The starting design is a 63-residue minibinder that lays two helices and a strand against a methylase of ubiquinone/menaquinone biosynthesis from Actinomycetes. Every structure and outcome here comes from prediction, not from measured affinities.

Target sequence: MTRSAAQDQDRWNEYWTRYAFEYDEHQLSRLAHADERATWSRIWADALPIGTRSVLDVGTGTGNVALQLAADGYEVTGIDLSEGMLERARAKCAGHPAPPTFLRGDAVQPPFPPGSFDAIVSRYVLWTLRDAASALQRWHELLRPGGTLVAVDGP

Starting design: MTVEIETAPWTEEVVAVILARAESLRRRATRSPSDDAESYRSRAEAIEDAERRPRVIILRPDP

This is the structural model for those sequences.
Amino acid sequence: MTRSAAQDQDRWNEYWTRYAFEYDEHQLSRLAHADERATWSRIWADALPIGTRSVLDVGTGTGNVALQLAADGYEVTGIDLSEGMLERARAKCAGHPAPPTFLRGDAVQPPFPPGSFDAIVSRYVLWTLRDAASALQRWHELLRPGGTLVAVDGP
Amino acid sequence: MTVEIETAPWTEEVVAVILARAESLRRRATRSPSDDAESYRSRAEAIEDAERRPRVIILRPDP
């Protein structure tokens, strides 16, 4: 049986909605290692130009990247199609003075006007998208002039 | 964790590299055609393997 790219995207989103808690528990145990957390903070700080304010975290999942960026002072919006992931992300915002805004949104067609963000971050998300090429083109349009995309993938 | 970081222009060549890396991970994560929970857990494990060697590309749309 052959599935379309849209059907694969739906199955992937359903999986993450169902397993969000287990996934987040594993990620949080890794982030409890101070060296790894500090390494990612340094990566973001080095990658994002001075003056960057608004950041879109595409495929935000349980919000670990968005929360780290918000703690570093960025104005962060995180989008994901998985409500289970977003519920977990929002639960982690308790006590934050300026937490990320978490919205349901499609990375391939993010619901924002062109030029809405100073930067976009995408960590291990592109491989899950039904049309990563179209997503990248759309993200290019969402960036203000001089804006930055930080894309993180594996080898 | 070994991190590779590069800054690159937003060209068709760089976009192709980004897409190829995503496709490589997709192929590793979807080797089984099954939709059961074991196949999805295997996909999560493929992500964890990739996380040991993050590849960071910093793109700017204008010079």

The binder's first helix covers the target's Leu126 and Trp127, while its second reaches the target's Tyr15, His26, Arg30 and Tyr124. Its C-terminal strand pairs with the target's Leu149, Ala151 and Asp153 through backbone hydrogen bonds. Residues not identified as the target's belong to the binder. Each mutant is compared with the parent sequence, the best design up to that point.

I47F, R55V and V56I leave the predicted hold on the target about as it was. Position 47, in the second helix, trades target Trp127 for target Tyr23 and Tyr124. Val55 preserves the strand's backbone bond to target Asp153, and Ile56 adds target Trp40 to its neighbours, but Tyr40 loses its backbone bond to target Tyr15. Gains and losses may cancel, and the parent sequence stays.

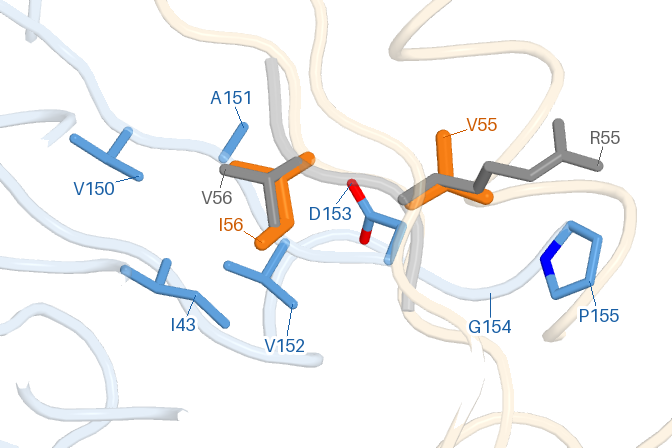
R55V and V56I beside target Ile43 and Val150 to Pro155, with old side chains gray, new ones orange and target residues blue. Only one of the repeated predictions is pictured each time, with dashes for its possible hydrogen bonds; only those that persist from model to model count as bonds in the text.

The complex bearing M1I and R28S is predicted to be looser. Met1 spans target Glu36, Thr39 and Trp40, whereas the shorter, branched Ile1 reaches only the glutamate. In the first helix, Ser28 gives up the arginine's hydrogen bond to the backbone of target Pro155. Either loss of reach could matter, and neither replacement is kept.

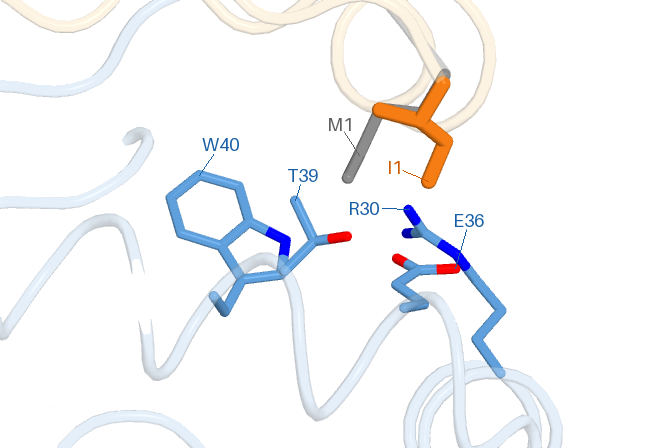
M1I with target Glu36, Thr39 and Trp40.

Introduced together, A22T, L59F and R60K are a predicted setback for binding. Thr22 and Phe59 retain their predecessors' partners. On the strand, however, Lys60 only grazes target Thr148, with which Arg60 forms a hydrogen bond. Lysine's single amino group may substitute poorly for the broad guanidinium, though the larger side chains at 22 and 59 could also contribute.

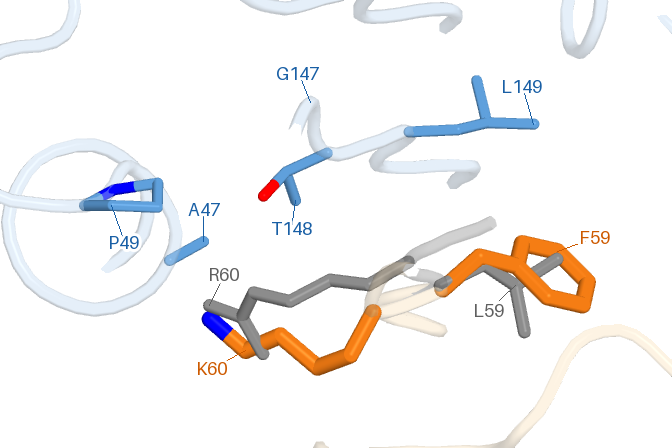
L59F and R60K with target Ala47, Thr148 and Leu149.

Under A22F, E51Y and I58S, computed affinity moves downward. Tyr51 hydrogen-bonds to target Tyr23 but forfeits the glutamate's salt bridge to target Arg30 and its bond to target Gln27. Ser58 gains a bond to the backbone of target Ala47. Phe22 remains against target Leu126 and Trp127, while nearby Arg26 loses its bond to that tryptophan's backbone. The new polar contacts apparently fail to repay the old ones.

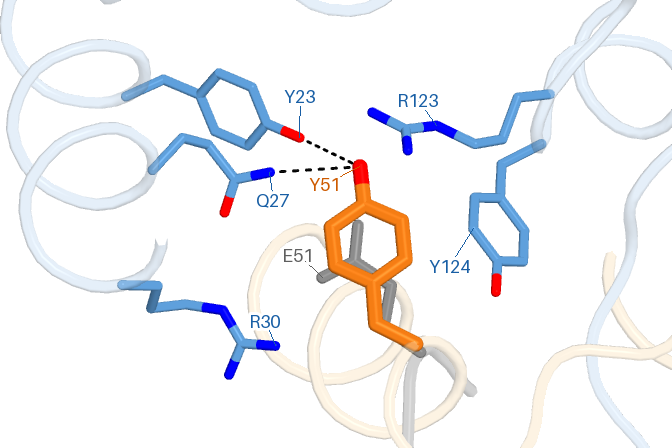
E51Y with target Tyr23, Gln27, Arg30 and Tyr124.

A29V and R55Q leave the modelled hold on the target tighter. Ala29, in the first helix, touches only target Trp127, whereas valine also reaches target Trp12, as does neighbouring Thr30. Gln55 keeps the strand pairing and lies more closely against target Asp153, although Arg28 loses its bond to target Pro155. Extra nonpolar surface between the tryptophans is a plausible benefit, but neither replacement is tested alone. This mutant becomes the parent sequence.

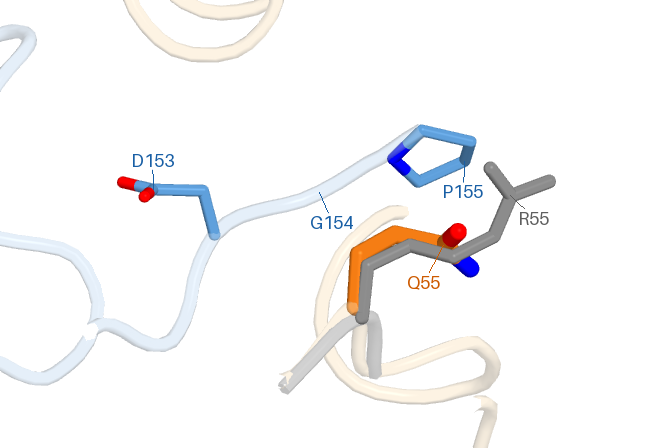
R55Q with target Asp153, Gly154 and Pro155.

The complex bearing V56I, I57T and P61A is likely tighter in the prediction. Ile56 adds target Trp40, and Thr57 maintains the backbone bond to target Ala151. Pro61 rests against target His140 and Leu143, whereas Ala61 pairs with the backbone of target Gly146 and Gly147, with Asp62 joining in. Alanine has the amide hydrogen that proline lacks, which probably lets the strand pairing extend. Elsewhere, Tyr40 gains a bond to target Arg18 and Arg28 recovers its bond. All three replacements enter the parent sequence.

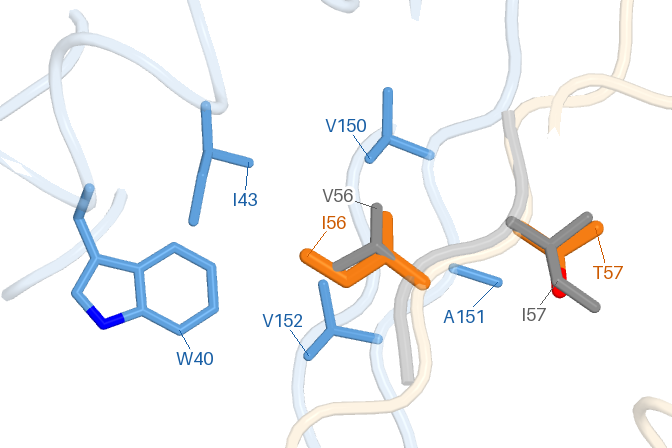
V56I and I57T with target Trp40, Ile43, Ala151 and Val152.

In the first helix, I18L and L25Y are an expected setback for binding. Leu18 settles against target Leu126, Leu136 and Ala151, which isoleucine only brushes, and Tyr25 reaches beyond target Trp127 to Gly154. Yet Ala50 and Ala61 lose backbone bonds to target Tyr124 and Gly146, respectively. The added bulk may disturb how the rest of the binder sits, and both replacements are dropped.

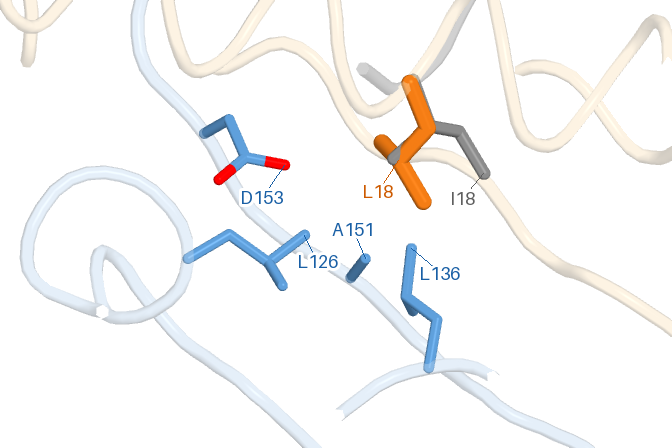
I18L with target Leu126, Leu136, Ala151 and Asp153.

With W10F, L25Y and I47R, predicted affinity falls. Phe10 fills the same loop site against target His140, Leu143 and Leu149, and Tyr25 again reaches target Gly154. Arg47 retains target Trp127 but loses target Trp16, which Ile47 contacts in the parent sequence. A charged group may suit this aromatic patch poorly. Asp35 also loses its salt bridge to target Arg11.

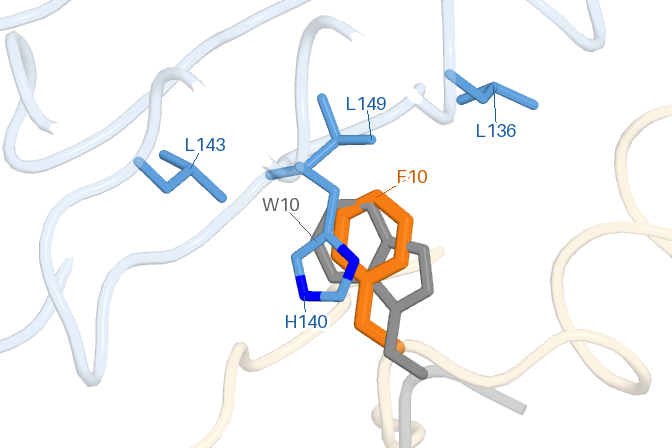
W10F with target His140, Leu143 and Leu149.

M1I and A22V leave the computed hold much looser. Ile1 keeps target Trp40 but no longer reaches target Thr39. Val22 has the same partners as alanine, yet further along the helix Arg26 stops resting against target Trp127 and Thr30 leaves target Trp12. A branched side chain may crowd this face, though the local changes hardly explain so large a drop.

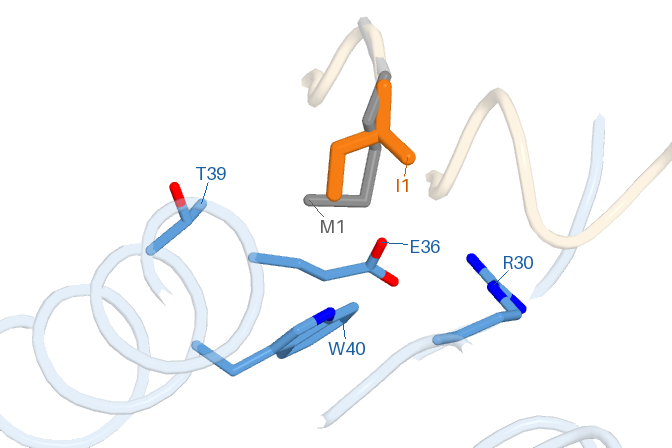
M1I beside target Thr39 and Trp40.

The modelled complex bearing R26G and P63I is likely far looser, and the binder shifts position. Arg26 forms a salt bridge with target Asp8 and both lies against target Trp127 and bonds to its backbone. Glycine offers almost none of this and tends to destabilize helices. At the C-terminus, Ile63 gains contact with target His140 and Leu143 and a backbone bond to target Gly147, apparently without compensating.

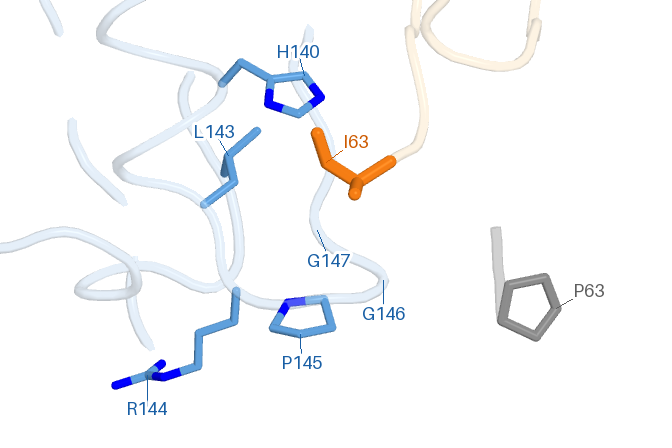
P63I with target His140, Leu143 and Gly147, the old binder laid onto the new pose.

L25V and V29F together are a predicted step back for binding. Val25 still meets target Trp127, but Phe29 loses that residue and only skims target Trp12. The ring is probably too large for the space that valine fills between the tryptophans, so the parent sequence is retained.

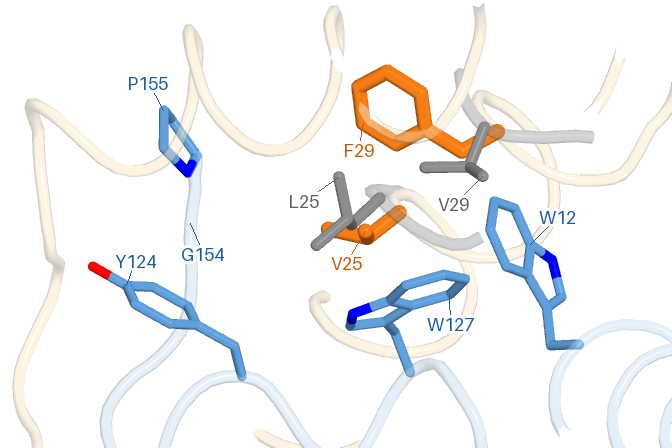
L25V and V29F with target Trp12 and Trp127.

Under L25A and R26H, expected affinity moves downward. Ala25 remains against target Trp127 with less surface to offer. His26, shorter than arginine and mostly uncharged, makes neither the salt bridge to target Asp8 nor the bond to the backbone of target Trp127. Together with the glycine mutant, this suggests that position 26 needs both length and charge.

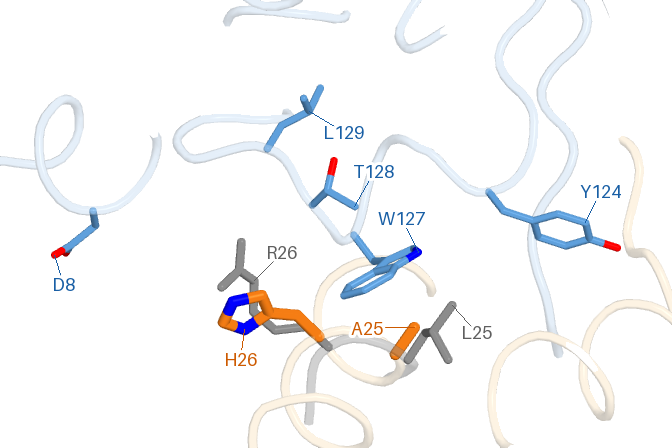
R26H and L25A with target Asp8 and Trp127.

M1I, A22V and I47R leave the predicted hold far weaker. Ile1 again loses target Thr39, Val22 keeps its neighbours, and Arg47 loses target Trp16. Val29 also parts from target Trp12. Since the first two replacements already produce a large drop, the arginine's share is unclear.

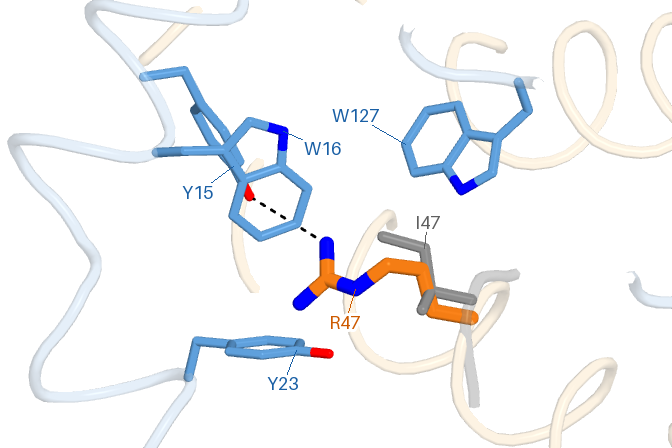
I47R with target Trp16, Tyr23 and Trp127.

The complex carrying E48R and E51N is computed to be looser. Glu48 hydrogen-bonds to target His26, while Arg48 finds no lasting partner. Asn51 stays against target Tyr124 but cannot form the salt bridge to target Arg30. Removing both acids from the second helix and adding a positive charge probably spoils its match to this basic patch.

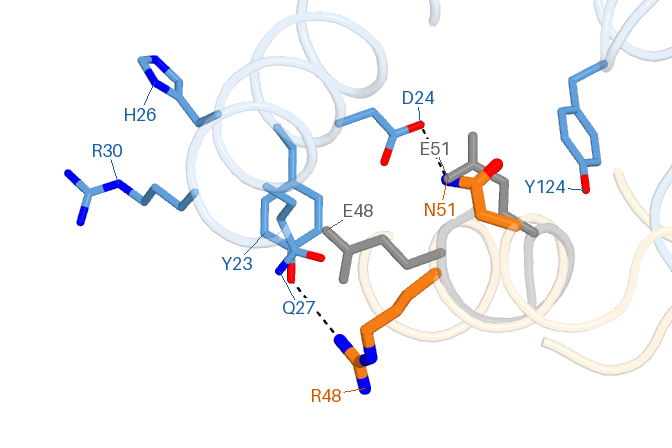
E48R and E51N with target His26, Arg30 and Tyr124.

Introduced into the two helices, A22V and A50V are a modelled setback for binding. Val22 gains no partner beyond target Leu126 and Trp127. Val50 touches target Tyr124 but lacks the alanine's backbone bond to it, and Ala61 loses its bond to target Gly146. Both sites may be too close to the target for a branched side chain.

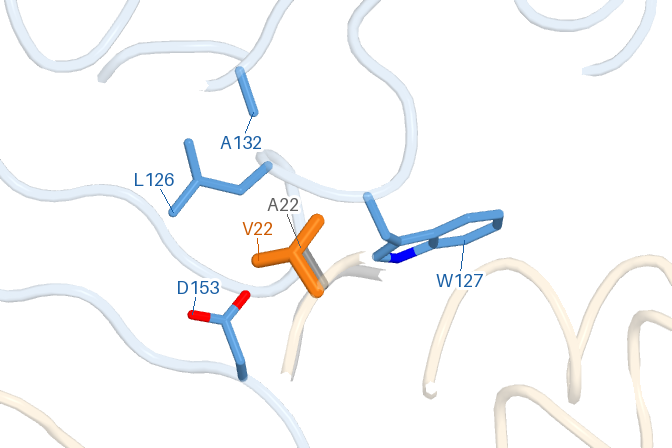
A22V with target Leu126 and Trp127.

Under A50G and P54Q, predicted affinity drops sharply. Gly50 loses the backbone bond to target Tyr124, while Gln54, in the loop before the strand, bonds to that tyrosine and retains target Trp40. Arg26 and Arg43 lose packing against target Trp127 and Trp12, respectively. Adding glycine and removing proline both increase backbone freedom, which may loosen the junction between helix and strand.

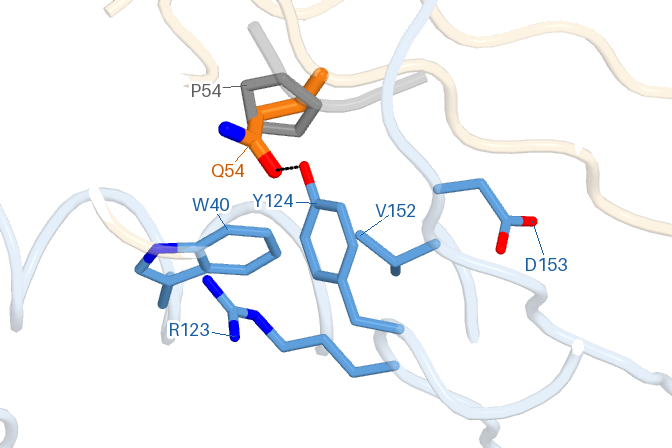
P54Q with target Trp40 and Tyr124.

E6I, L25Y and I47R leave the expected hold looser. Position 6, on the first strand, makes no sustained contact with the target as either residue. Tyr25 again extends to target Gly154, while Gln55 loses that contact, and Arg47 makes only glancing contact with target Trp16 and Trp127. The replacements at 25 and 47 are the likelier causes.

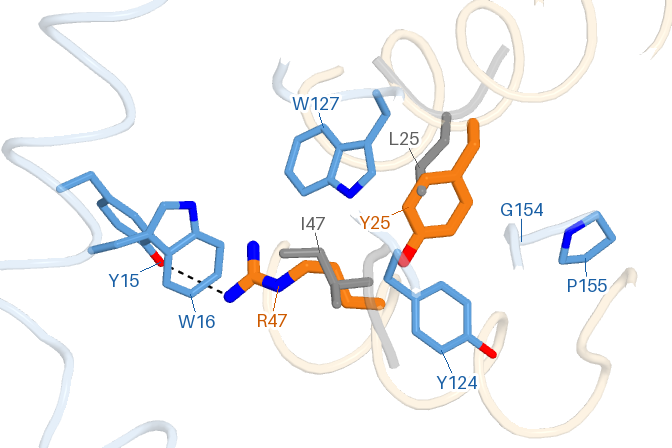
I47R and L25Y with target Trp16, Trp127 and Gly154.

The complex bearing W10F and I18L is predicted to be about as tight as with the parent sequence. Phe10 keeps target His140 and Leu149 but loses target Leu143, while Leu18 sits more closely against target Leu136 and Ala151. Neither is carried forward. Their tolerance here suggests that L25Y, alone or with I47R, accounts for the earlier losses in which they appear.

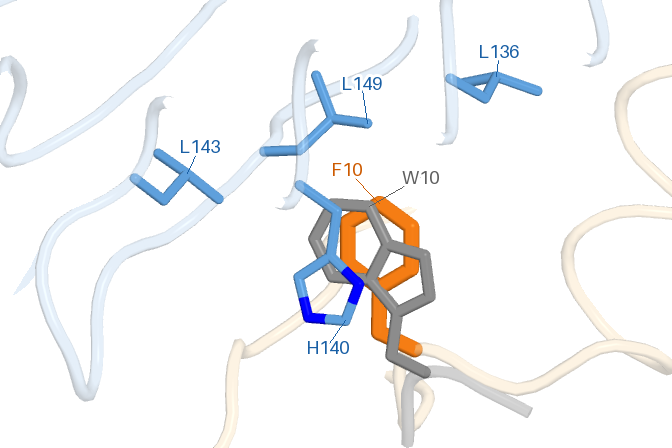
W10F with target Leu136, His140, Leu143 and Leu149.

The best design overall carries A29V, R55Q, V56I, I57T and P61A. It is predicted to bind better than the starting design, with a confidently modelled interface.

Final design: MTVEIETAPWTEEVVAVILARAESLRRRVTRSPSDDAESYRSRAEAIEDAERRPQITILRADP

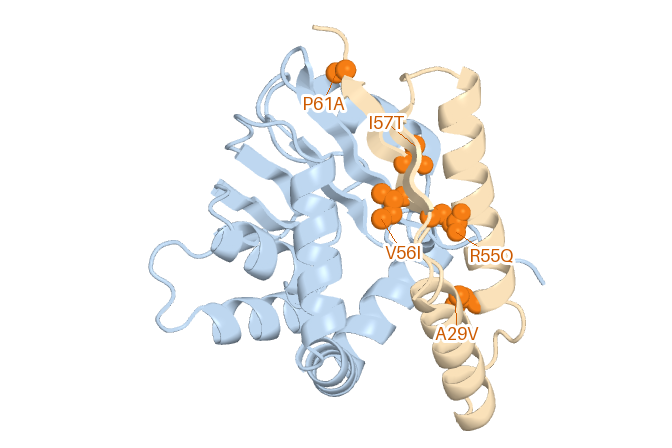
The final complex, with the target pale blue, the binder pale orange and side chains that differ from the start as orange spheres.

The predictions favor a binder that fits closely around the target's Trp12, Trp16 and Trp127 while pairing with its strand from Gly146 to Asp153. On the helices, that means small Ala22 and Ala50, medium aliphatic Leu25 and Val29, and a hydrophobic residue at 47. The favored polar anchors are Arg26 for target Asp8 and the Trp127 backbone, Glu48 for target His26, Glu51 for target Arg30, and Arg60 for target Thr148. The strand does best with Gln55, Ile56, Thr57 and Ala61, the last leaving its amide free to pair. Met1 and Pro54 are worth keeping beside target Trp40, while position 10 appears to accept either tryptophan or phenylalanine.

The predictions disfavor larger residues at 22, aromatic rings at 25 or 29, arginine at 47, isoleucine at 1, glycine at 26 or 50, and loss of the charged anchors. Because every mutant combines replacements, these preferences for individual positions remain inferences.